# Fitting a nanobody to a taurine transporter subunit

How can a binder cover a surface where aromatic and aliphatic side chains lie among charged ones? Burying the oily groups is favorable, but burying a charge is costly unless it finds a partner. A nanobody faces this problem at a site built mostly from loops and helices on the taurine transporter ATP-binding subunit from Pseudomonadota.

Target sequence: MLRVQNASVFFPGRDGGVIHALDRASLDIDANSIVVALGASGCGKSTLLNAIAGFLPLSEGSITLDGRPVERPGADRGVVFQKDTLLPWKSVLDNVALGLDFAGLPLRDRRDRAMDLLRLVGLEGFAKAAPHELSGGMRQRVGIARALATDPKILLMDEPFGALDSLTREQMQELLVDVWARTGKRIFFITHSIEEALFLGTTLVVMSPRPGRIVARFDLDFVRRFAAERDVRAILSDPEFGDLHNRIRDLVHRPHHATAHRGETLQ

Starting nanobody: EVQLVESGGGLVQPGRSLTLSCAASGFTIDADNNGWYRQAPGKQRELVAAIDGGGTKYADSVKGRFTISRDNAKNSIYLQMNSLRPEDTALYYCAAADPAVIYRLYWGQGTQVTVSS

Every structure and outcome here is computed, and none is a laboratory measurement. Residues are numbered sequentially along each chain, without an antibody numbering scheme. Each round mutates the best design so far, called the reference, and is compared with it.

## 1. D52G

With a budget only for variants predicted to improve binding, does D52G qualify?

Prediction: It doesn't; binding goes down. The mutation removes an acidic side chain from the binder's CDR2 loop. Neither the start nor the variant can be placed reliably on the target, so contacts cannot explain the drop. Asp52 stays.

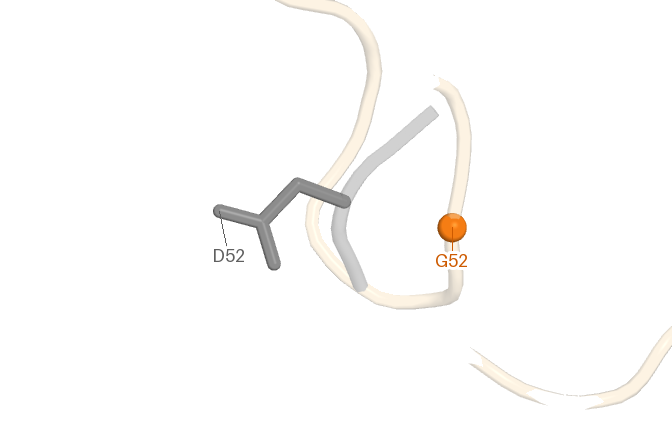
D52G, with the old binder laid onto the new pose, the old side chain gray and the new residue orange; target residues, blue in close-ups, are too distant to be drawn. Dashes in these pictures mark polar contacts in a single prediction; the text follows the consensus of the predictions, so the two can differ.

## 2. Y103R

What is the expected binding consequence of Y103R?

Prediction: Reduced binding. An aromatic ring in the binder's CDR3 gives way to a flexible, positively charged chain. The binding arrangement remains uncertain, leaving the cause open, and the start remains the reference.

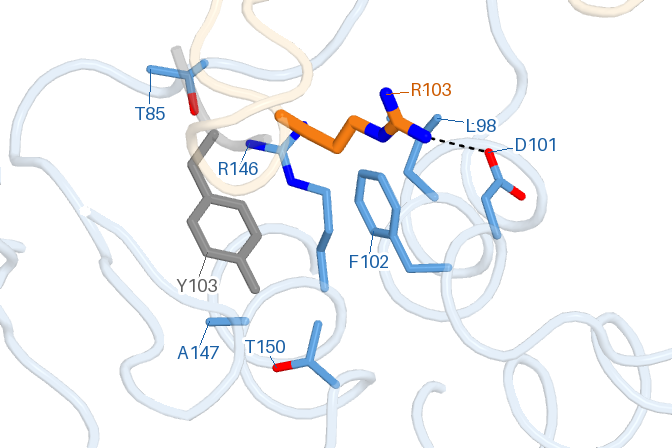
Y103R, with target residues including Leu98, Asp101, Phe102 and Arg146.

## 3. G35I + A95L

Is G35I + A95L a gain or a loss for modelled binding?

Prediction: Seemingly a loss. Both mutations add hydrophobic bulk to the binder, at position 35 in CDR1 and position 95 in CDR3. With no dependable pose before or after, no contact explains the result. Neither mutation is kept.

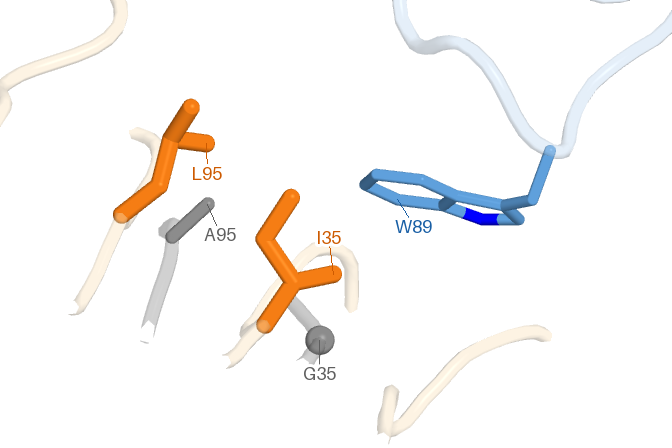
G35I + A95L, with target Trp89.

## 4. V101R

Does V101R reduce the binder's predicted affinity?

Prediction: No, it raises it greatly. The complex now has a well-defined pose, with Arg101 of the binder's CDR3 lying against target Phe55. Arginine reaches farther than valine, and its flat, charged tip suits an aromatic face, which may help anchor the loop. This variant becomes the reference.

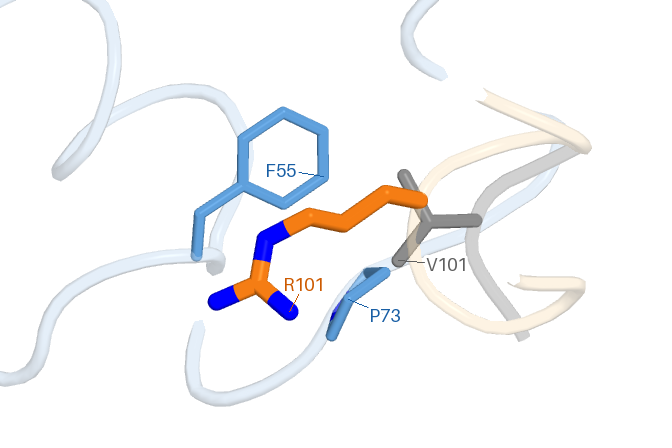
V101R, with target Phe55 and Pro73.

## 5. G35L

If only predicted improvements are worth making, does G35L qualify?

Prediction: It doesn't; binding falls sharply. Binder Gly35 just grazes target Trp89, and with leucine there the pose becomes uncertain. A hydrophobic group might seem a good neighbor for tryptophan, but there is probably no room for one, a reading that also fits round 3. Gly35 stays.

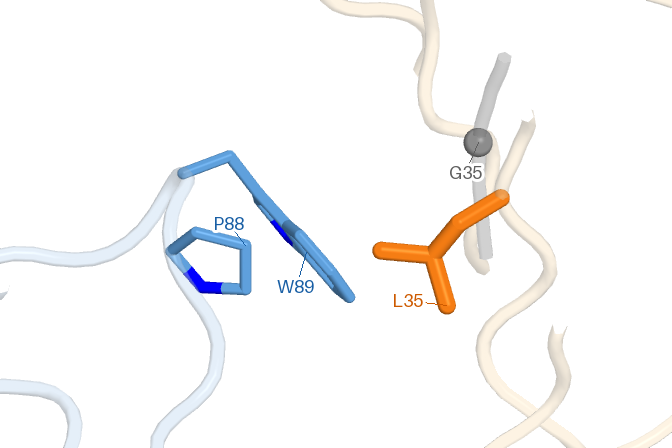
G35L, with target Pro88 and Trp89.

## 6. A100M + I102A

What does A100M + I102A do to computed binding?

Prediction: It enhances it. In CDR3, binder Ala100 only brushes target Phe55 and Pro73, whereas the longer methionine rests against Pro73. Binder Ile102 contacts target Phe102, while its alanine replacement meets target Val79 and Phe81. Binder Tyr103 also leaves target Phe102.

The loop appears to settle differently across the hydrophobic surface, though neither mutation can be credited alone. Both enter the reference.

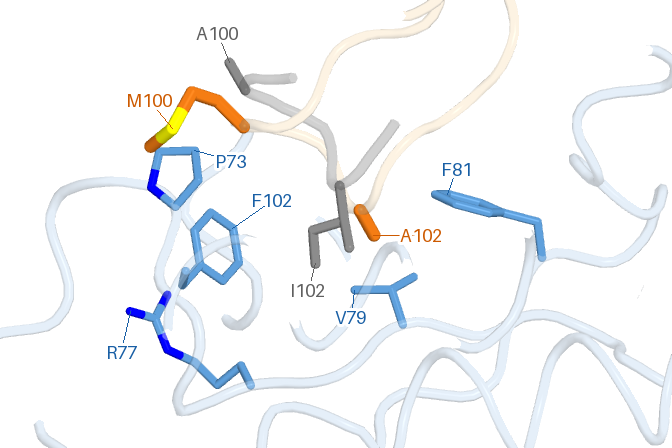
A100M + I102A, with target residues including Pro73, Val79, Phe81 and Phe102.

## 7. D52M

Would you expect a binding gain or loss from D52M?

Prediction: Seemingly a large loss. Binder Asp52 lies against target Trp89 and forms a salt bridge with target Lys90. Methionine keeps the tryptophan contact but cannot pair with the charge. Hydrogen bonds from binder Asn33 to target Lys90 and from binder Lys57 to the backbone of target Trp89 also vanish. The aspartate, which stays, probably organizes this polar network.

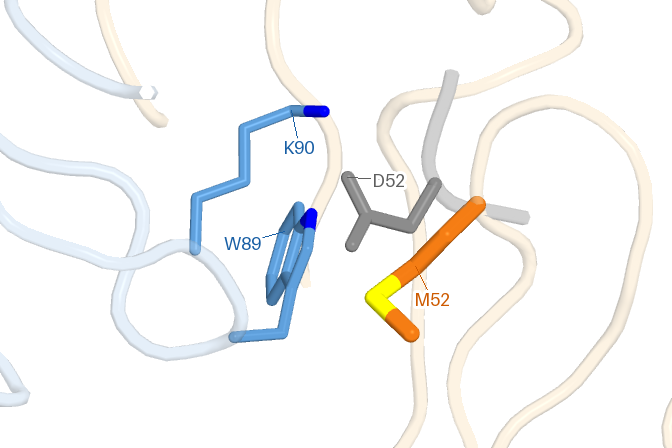
D52M, with target Trp89 and Lys90.

## 8. Y103D

Does Y103D lower the modelled affinity?

Prediction: Yes, severely. Binder Tyr103 packs against target Leu98 and hydrogen-bonds to that residue's backbone and to target Asp101. With aspartate, no reliable pose remains. The short acid likely forfeits the ring's packing and may be repelled by target Asp101. The reference is unchanged.

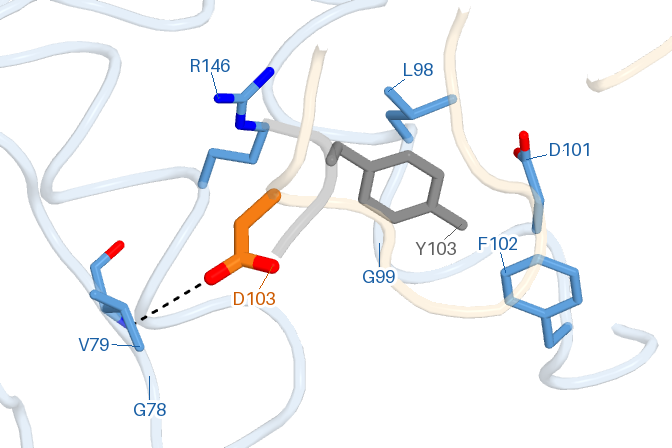
Y103D, with target residues including Leu98, Asp101, Phe102 and Arg146.

## 9. P99R + Y103L

Does P99R + Y103L earn a place among variants expected to bind better?

Prediction: It doesn't; binding goes down. In CDR3, binder Arg99 packs against target Phe102, which proline only skims. Binder Leu103 still touches target Leu98 but lacks tyrosine's hydrogen bonds, and binder Leu105 loses target Trp89. The missing polar contacts may outweigh the new packing, although this round cannot separate the mutations. The pair is set aside.

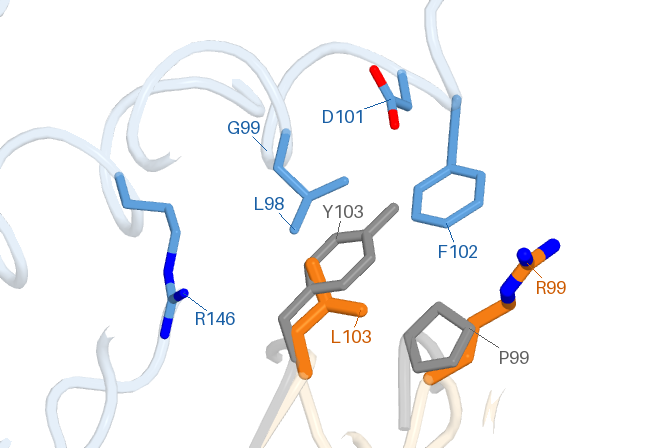
P99R + Y103L, with target residues including Leu98, Asp101 and Phe102.

## 10. G53A

How would you summarize the predicted effect of G53A?

Prediction: Reduced binding. Gly53 in the binder's CDR2 lightly touches target Lys90, while alanine makes no consistent target contact. Neighboring binder Asp52 also stops packing against target Trp89. Even a methyl group may disturb a loop shape that glycine permits, and Gly53 stays.

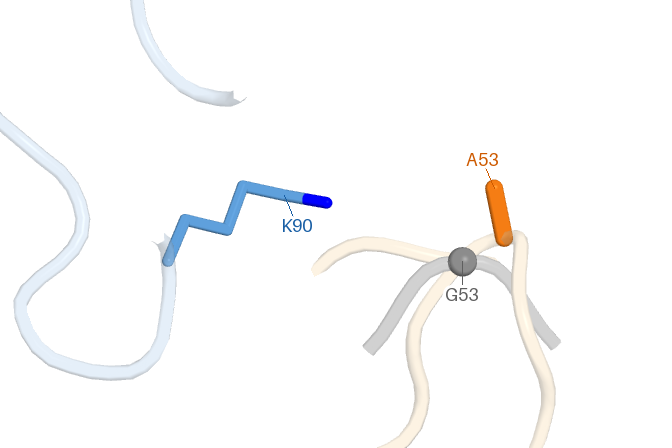
G53A, with target Lys90.

## 11. R104W + L105M

Is R104W + L105M a gain or a loss for computed binding?

Prediction: Apparently a heavy loss. In CDR3, binder Trp104 contacts target Phe81 and Thr85, just as arginine does. Binder Leu105 spans target Leu87, Pro88 and Trp89, but methionine retains only Trp89.

Elsewhere, binder Leu47 gains packing with target Trp89, binder Tyr103 meets target Arg146, and the backbone of binder Ala102 hydrogen-bonds to target Thr85. However, binder Asn33 loses its hydrogen bond to target Lys90, and binder Ala97 leaves target Leu87. A poorer fit along this target loop plausibly outweighs the additions, though neither mutation is tested alone. Both are dropped.

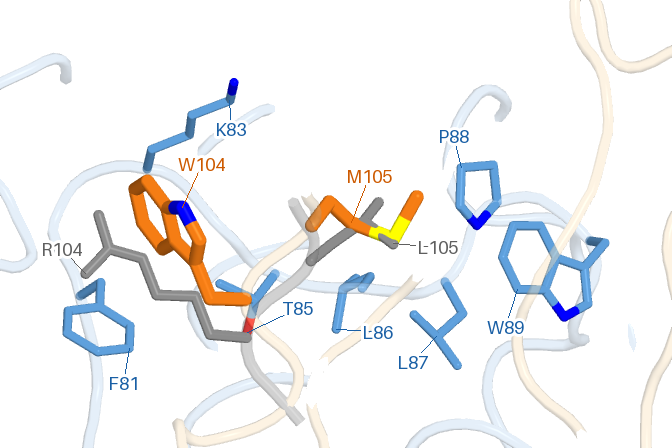
R104W + L105M, with target residues including Phe81, Thr85, Leu87, Pro88 and Trp89.

## 12. P99R

Does P99R alone reduce the expected affinity?

Prediction: No, it raises it. Binder position 99 exchanges a glancing contact with target Phe102 for a salt bridge with target Asp101. The charge pairing seems to more than repay binder Ala102's lost contact with target Val79. This also points to Y103L as the likely liability in round 9. P99R joins the reference.

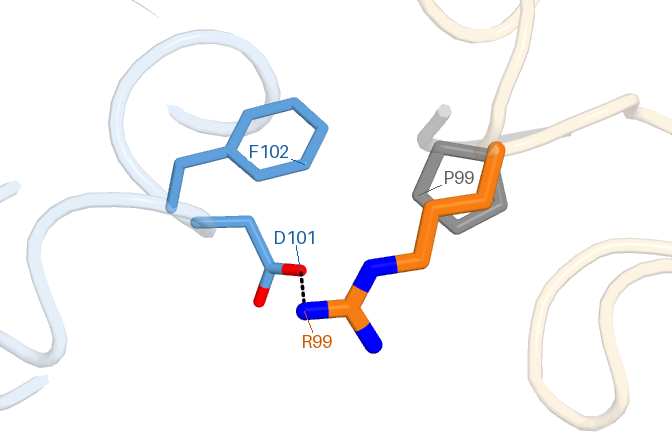
P99R, with target Asp101 and Phe102.

## 13. Y103G

On a budget reserved for predicted gains, does Y103G qualify?

Prediction: It doesn't; binding drops steeply. Binder Tyr103 packs against target Leu98 and Asp101 and hydrogen-bonds to the latter. Glycine instead makes backbone hydrogen bonds to target Thr85 and Arg146. Binder Arg99 loses its salt bridge, while binder Ala102 and Leu105 lose target Phe81 and Pro88, respectively. The tyrosine probably braces much of CDR3, and it stays.

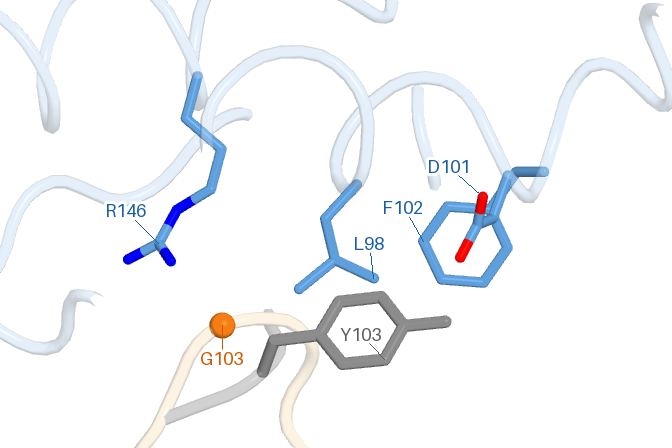
Y103G, with target Leu98, Asp101, Phe102 and Arg146.

## 14. M100A + R104L

What is the modelled binding consequence of M100A + R104L?

Prediction: Reduced binding. Shortening binder Met100 trades its packing against target Pro73 for faint contacts with target Phe55 and Pro73. Binder Leu104 keeps arginine's contact with target Phe81 and adds target Thr85, but binder Ala102 loses Phe81. Lost reach at position 100 may contribute, though either mutation could be responsible. Neither is carried forward.

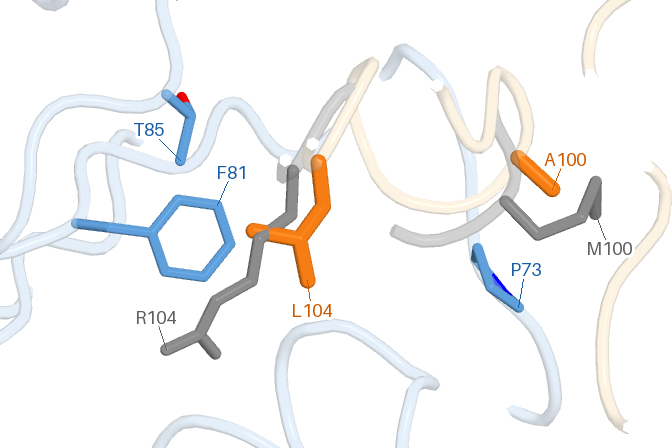
M100A + R104L, with target Pro73, Phe81 and Thr85.

## What this target wants from a binder

The best design comes from round 12 and carries P99R + A100M + V101R + I102A. It ranks far above the start and has a confidently predicted interface.

Final nanobody: EVQLVESGGGLVQPGRSLTLSCAASGFTIDADNNGWYRQAPGKQRELVAAIDGGGTKYADSVKGRFTISRDNAKNSIYLQMNSLRPEDTALYYCAAADRMRAYRLYWGQGTQVTVSS

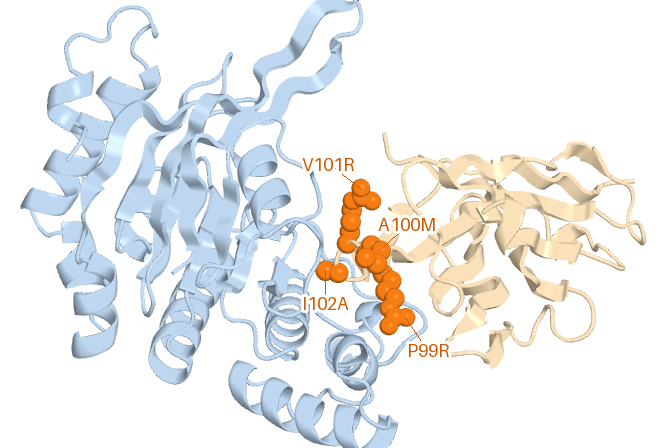
The final complex, with the target pale blue, the binder pale orange and side chains that differ from the start as orange spheres.

The predictions favor close hydrophobic cover of target Leu87, Pro88 and Trp89. Binder Leu105 spans this stretch, helped by Ala50, Ala95, Ala97 and the framework aromatics Tyr37 and Trp107.

They also favor partners for nearby charges. An acid at binder position 52, supported by Asn33, meets target Lys90, while binder Arg99 and Tyr103 engage target Asp101. Position 103 appears to need both a ring for packing and a hydrogen-bonding group.

Elsewhere in CDR3, arginine at 101 reaches target Phe55. Long Met100 and small Ala102 are favored as a pair, contacting target Pro73 and Phe81, respectively, with binder Arg104 also against Phe81.

The predictions argue against enlarging binder Gly35 or Gly53, removing the charge at 52, replacing Tyr103, or introducing Trp104 and Met105 together. Extra hydrophobic bulk seems useful only where it fits and leaves the polar pairings intact.